# Reading a minibinder's interface with Mini-ribonuclease 3

The surface in question, on Mini-ribonuclease 3 from Bacillota, is a mostly helical face that mixes hydrophobic and charged side chains. A 65-residue minibinder with two helices is to cover it. All structures and outcomes here are computational predictions, and none has been tested experimentally.

Target sequence: MKMDLDFNILTKDANPDLMNPLVWAYIGDAVYELYVRTHLVSRGPSKVNQLHRESVKYVKASAQADFLRKITEELTEDEIRIMKRGRNTKSAVPKNADVSDYRYSTGLESILGYLYLQNKKERLMEILNMLDLEKEA

Starting binder: MTAKEMREFFMQQLDEFLDEMEAEAEENGGANAEEIAEEAAEKLHEAADELLKNYGDDDDDDDDN

Co-folded model of the target and the binder:
Amino acid sequence: MKMDLDFNILTKDANPDLMNPLVWAYIGDAVYELYVRTHLVSRGPSKVNQLHRESVKYVKASAQADFLRKITEELTEDEIRIMKRGRNTKSAVPKNADVSDYRYSTGLESILGYLYLQNKKERLMEILNMLDLEKEA
Amino acid sequence: MTAKEMREFFMQQLDEFLDEMEAEAEENGGANAEEIAEEAAEKLHEAADELLKNYGDDDDDDDDN
Repeated sequence: MKMDLDFNILTKDANPDLMNPLVWAYIGDAVYELYVRTHLVSRGPSKVNQLHRESVKYVKASAQADFLRKITEELTEDEIRIMKRGRNTKSAVPKNADVSDYRYSTGLESILGYLYLQNKKERLMEILNMLDLEKEA
Repeated sequence: MTAKEMREFFMQQLDEFLDEMEAEAEENGGANAEEIAEEAAEKLHEAADELLKNYGDDDDDDDDN
């Protein structure tokens, strides 16, 4: 029974402004990595460790931050609000990471997780399709 | 795998894990969305790993090197 029940059961009584943005970022991280790996596999046979190394180039914080900066004008008002909540959430930044890039990557992941949990998969796909993975091939 | 097939596979994976999250939320009375979302994220990461095994060349064995 795929999605016949309103997925909003998890968020039925939740005001998006009251939910912890790191929850969205956790699932958005997984959604983004799955998308990237699916795209890289579609290019044809490669060794698994090569696919893993290629995926890191796109899922690392600096790459995600660059992607978010490029697509900001395509985001709705709600998506920008969600991104800012994720970006502004205090969390430990890795010792050698650029703080701005890490914060922006959390913002991107928050948008993706939010759209996923809200069952807005068509919009989620629109955003993901803006990623240009072919420049590095 | 064509771009269309890739999108269908991706969307199918998302649907399967949403269904699992919904079932777990019903069992827990929908109370702890954070724990359920974290579990779903782990399962999506596992699906991403399985994708590489299914469509990459399967040479992730130990080469004895």

Substitutions always belong to the binder. Each variant is compared with the parent, the best design up to that point.

## 1. What does A3L + E38M do to the starting design?

The pair is expected to enhance affinity and becomes the parent. The starting design has no reliable placement, but now binder L3, in helix 1, rests against target H39, and binder M38, in helix 2, against target V23 and Y26. Methionine plausibly suits that hydrophobic patch better than charged glutamate, though either substitution could be responsible.

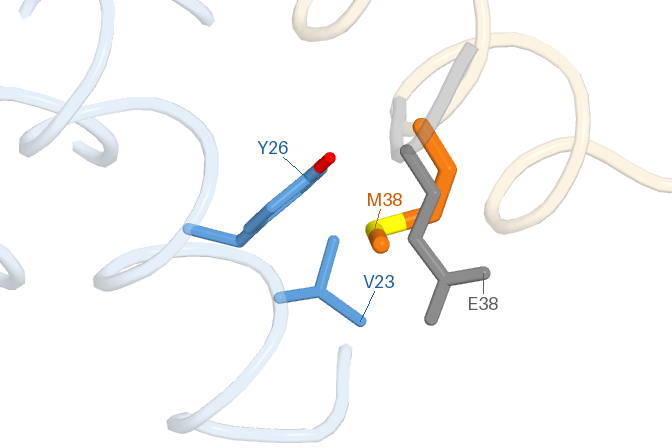
E38M beside target V23 and Y26, with the old side chain gray, the new one orange and target residues blue. Dashes in these pictures mark polar contacts in a single prediction; the text counts only contacts that most of the models share.

## 2. How does G29A + E34D + A48V + L52Y fare?

The predicted effect is negative, and the model cannot place this variant with confidence. In the parent, binder E34 hydrogen-bonds to the target N20 backbone, which a shorter aspartate may not reach. Binder A48 sits against target L34 and R37, where branched valine may be crowded.

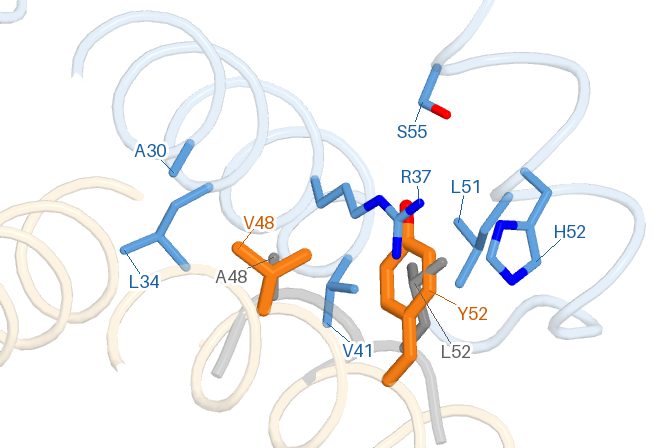
L52Y and A48V with target L34, R37, L51 and H52.

## 3. What follows from L14I + A41I?

This variant is predicted to bind far more weakly, with no dependable pose. In the parent, binder L14 meets target V31 and Y116, and binder A41 meets target Y26 and I27. Isoleucine branches next to the backbone, which could disturb either fit.

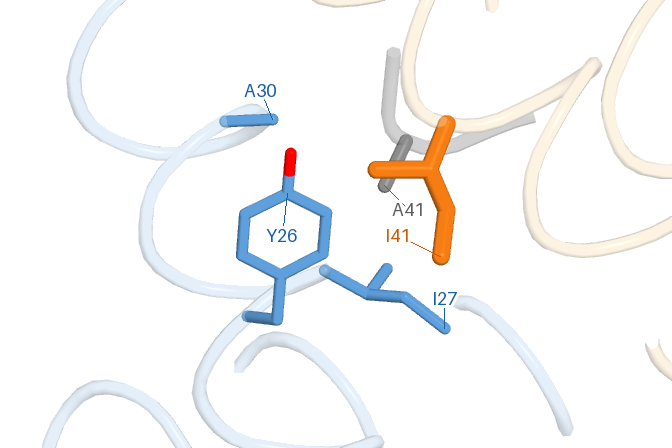
A41I laid onto the parent's pose, with target Y26, I27 and A30.

## 4. What about A25L + E42D?

It is expected to be a much stronger binder and is carried forward. Binder A25 only grazed target L10, whereas leucine lies against both that residue and target A14. Binder E42 hardly met target Y26, but aspartate hydrogen-bonds to it. Either the added hydrophobic cover or the polar contact could contribute.

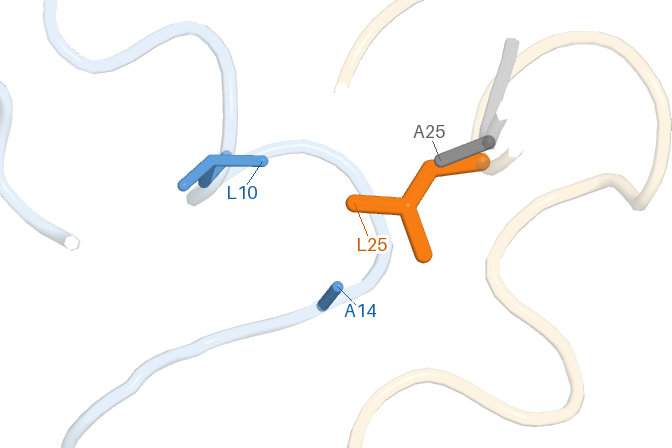
A25L with target L10 and A14.

## 5. Where does R7I + A37L + A48E lead?

The trio is expected to reduce affinity sharply and leaves the pose uncertain. Isoleucine cannot make binder R7's side-chain hydrogen bond to target N129. Both alanines face the target, and glutamate at binder position 48 would bring bulk and charge beside hydrophobic target L34.

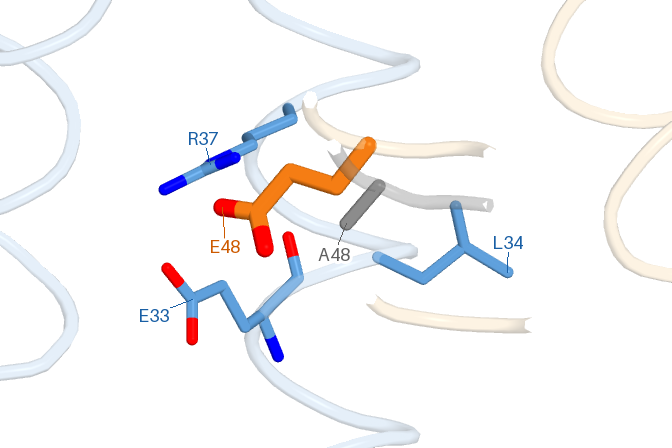
A48E laid onto the parent's pose, with target E33, L34 and R37.

## 6. How does F9H + L25V + L51W compare?

It is predicted to bind much more weakly, without a credible placement. Tryptophan may be too large where binder L51 meets target R37, T38 and V41. Valine also shortens the binder's reach toward target L10, and histidine makes the contact with target T38 more polar.

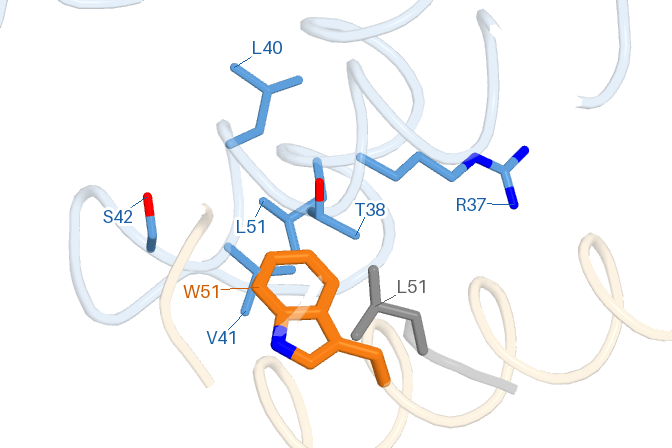
L51W laid onto the parent's pose, with target R37, T38 and V41.

## 7. What does L18F do alone?

The predicted effect is positive, and the substitution is kept. Like leucine, binder F18 touches target Y116 and N119 and makes a backbone hydrogen bond to the former, but it also reaches target L117. The broader ring probably covers more hydrophobic surface, outweighing some packing lost along helix 2.

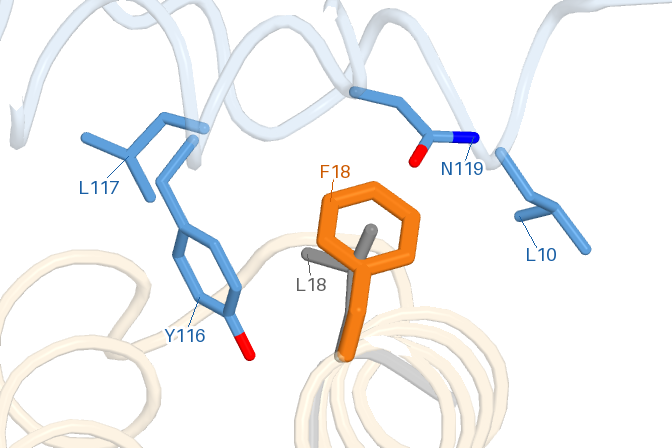
L18F with target Y116, L117 and N119.

## 8. And E22Q + D59S?

Predicted affinity is essentially unchanged, so the parent stays. Binder position 22 has no lasting target contact either way. Serine gives up binder D59's salt bridge to target K47 and hydrogen bond to target N49, suggesting that these loop contacts add little.

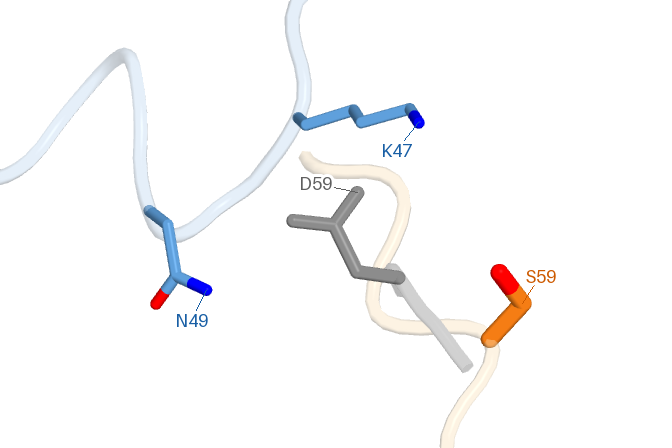
D59S with target K47 and N49.

## 9. What comes of A33V + M38I + L51F?

This is expected to be a far weaker binder, and its pose is unresolved. Binder A33 and M38, against target A14 and V23 respectively, both become branched near the backbone. Binder position 51 again receives a ring, which may crowd target R37 and T38.

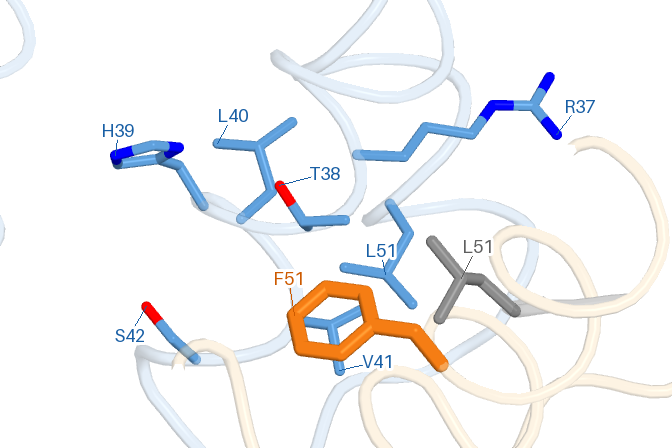
L51F laid onto the parent's pose, with target R37, T38 and V41.

## 10. How does the interface take M6R + F10W + M21F?

The predicted effect is strongly negative, with no trustworthy arrangement. Binder F10 nestles among target L34, Y35, M125 and L128, where tryptophan may not fit. Arginine adds charge beside target V41, and phenylalanine replaces a flexible contact with target L117. Their separate effects are unknown.

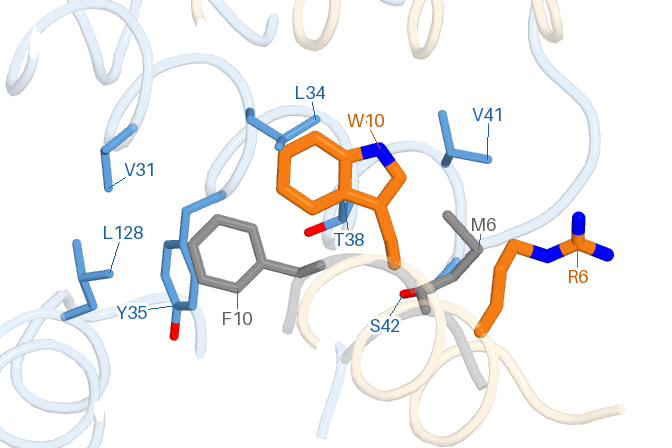
F10W and M6R laid onto the parent's pose, with target L34, Y35, V41 and L128.

## 11. What happens with L51V + L52F + D57A?

The variant is predicted to bind more tightly and becomes the parent. Binder F52 keeps leucine's contacts with target R37 and L51 and spreads to target L40, V41, V48, H52 and S55, apparently filling a broad pocket. Binder V51 adds target V41. Binder A57 retains the backbone hydrogen bonds to target S46 and V48, which need no acidic side chain.

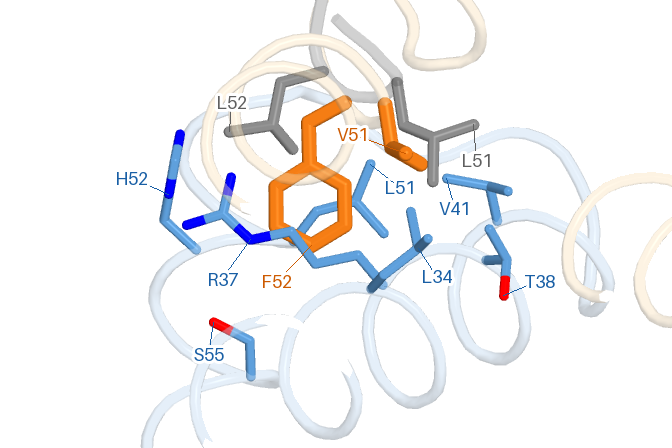
L52F and L51V with target R37, V41, L51, H52 and S55.

## 12. What is the effect of F10L + A48L?

The pair is expected to reduce affinity greatly, and no clear pose emerges. One substitution shrinks the side chain beside target Y35 and M125, while the other enlarges the one against target E33 and L34. Every enlargement of binder A48 has accompanied a predicted loss, which hints at limited room.

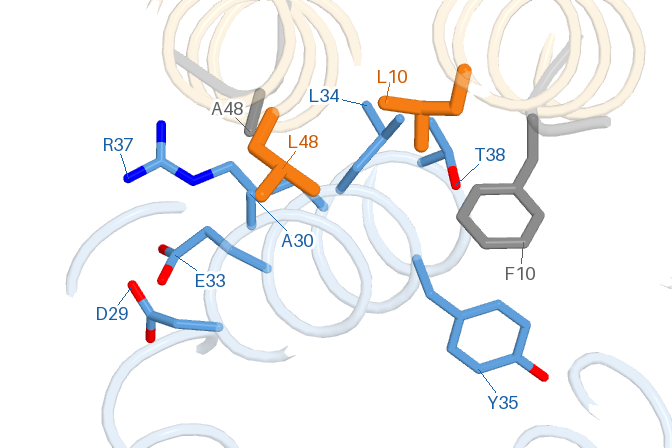
F10L and A48L laid onto the parent's pose, with target E33, L34 and Y35.

## 13. How does F9L + M21Y + E34A perform?

It is expected to be a weaker binder. Binder L9 loses hold of target T38, while binder Y21 still meets target L117. Binder A34 only brushes target M19 and V23 and lacks glutamate's hydrogen bond to the target N20 backbone. The shortened side chains are the likelier causes.

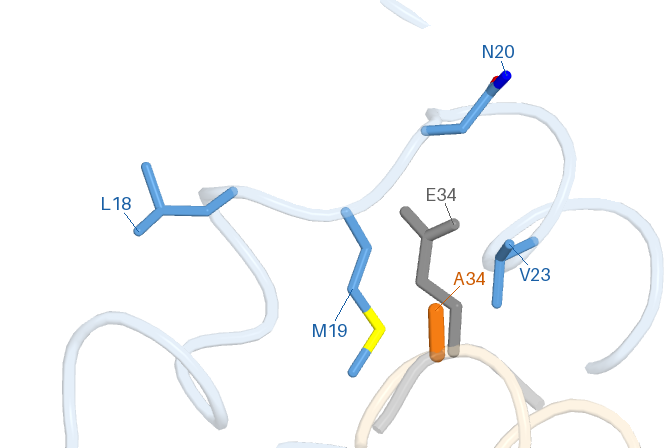
E34A with target M19, N20 and V23.

## 14. What about F10I + D42Y + H45V + F52D?

The predicted effect is heavily negative, and the placement is unreliable. Aspartate puts charge into binder F52's largely hydrophobic pocket. Binder D42 and H45, both partners of target Y26, are replaced too, as is binder F10, so no single cause can be assigned.

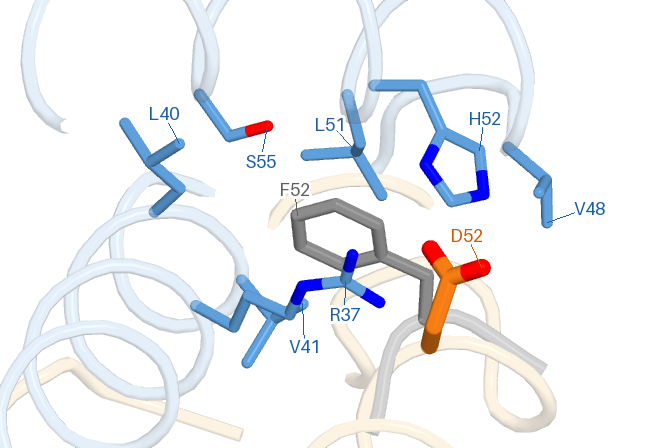
F52D laid onto the parent's pose, with target R37, L40, V41 and L51.

## 15. Where does E26A + A41G + D49A + Y55F lead?

The set is expected to enhance affinity and is adopted. Binder G41 touches target Y26 and I27 more lightly than alanine did, and binder F55 meets target V41 as tyrosine did. The two acids that are removed hardly engaged the target. These contacts do not explain the gain.

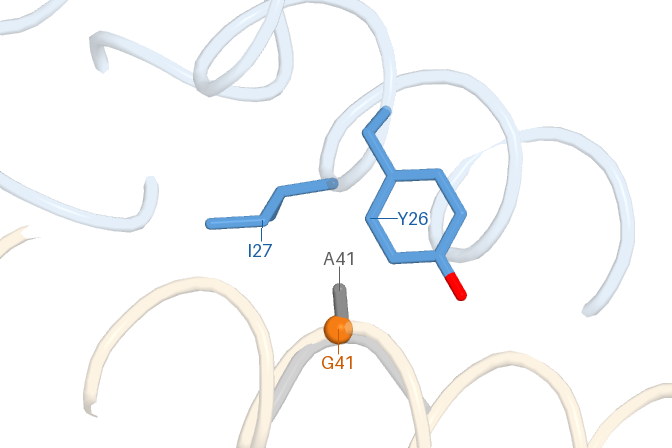
A41G with target Y26 and I27.

## 16. What does F10L do alone?

Predicted affinity stays about level, and the parent is retained. Binder L10 keeps target L34, Y35 and M125 but loses target V31 and L128, while binder L14 picks up target V31. This tolerance points to A48L as the problem in variant 12, although the parent has since changed.

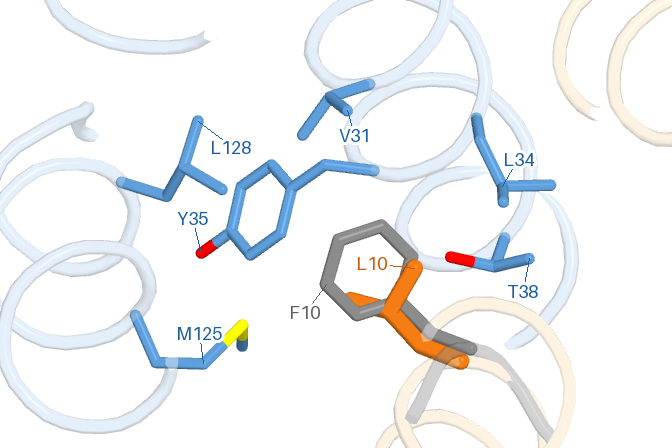
F10L with target V31, L34, Y35, M125 and L128.

## 17. How does F18L + V51L + F52L fare?

Restoring these leucines is expected to reduce affinity greatly. Binder position 18 loses target L117, position 51 trades target V41 for L34, and position 52 loses target L40, V41 and S55. The two rings probably supply cover that leucine cannot.

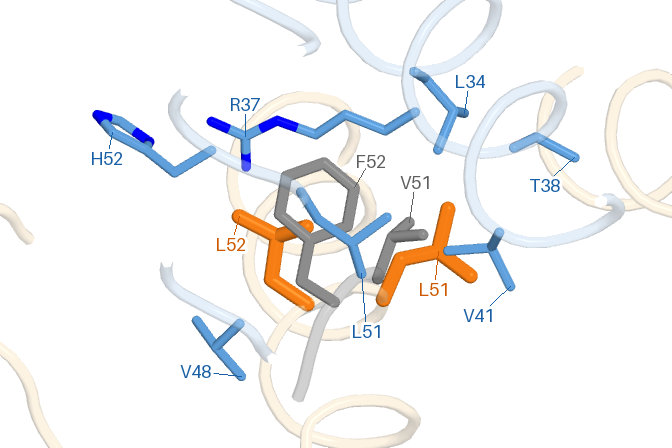
F52L and V51L with target R37, V41, L51 and H52.

## What does this target want from a binder?

The best design is variant 15, which has a confidently modelled interface and is predicted to bind far more tightly than the start.

Its sequence: MTLKEMREFFMQQLDEFFDEMEAELAENGGANAEEIAMEAGDKLHEAAAEVFKNFGADDDDDDDN

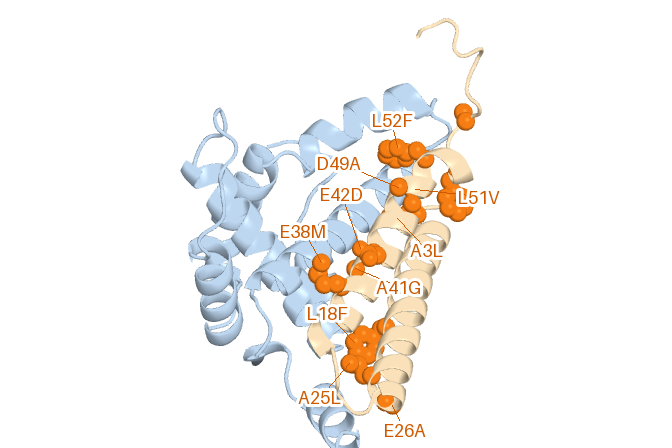
The final complex, with the target pale blue, the binder pale orange and side chains that differ from the start as orange spheres.

The predictions favor phenylalanine at binder position 18, against target Y116 and L117, and at position 52, among target L40, V41 and L51. Only the former was tried alone. Binder position 10 accepts phenylalanine or leucine beside target L34 and Y35, and hydrophobic binder M38 appears to suit target V23 and Y26. Useful polar contacts seem to be binder E34 to the target N20 backbone and binder D42 to target Y26, whereas the loop's salt bridge from binder D59 looks dispensable.

The predictions also favor small side chains at binder positions 41 and 48 and a compact one at 51. Bulk at those sites and charge at 52 are best avoided, though that evidence comes from variants carrying several substitutions at once.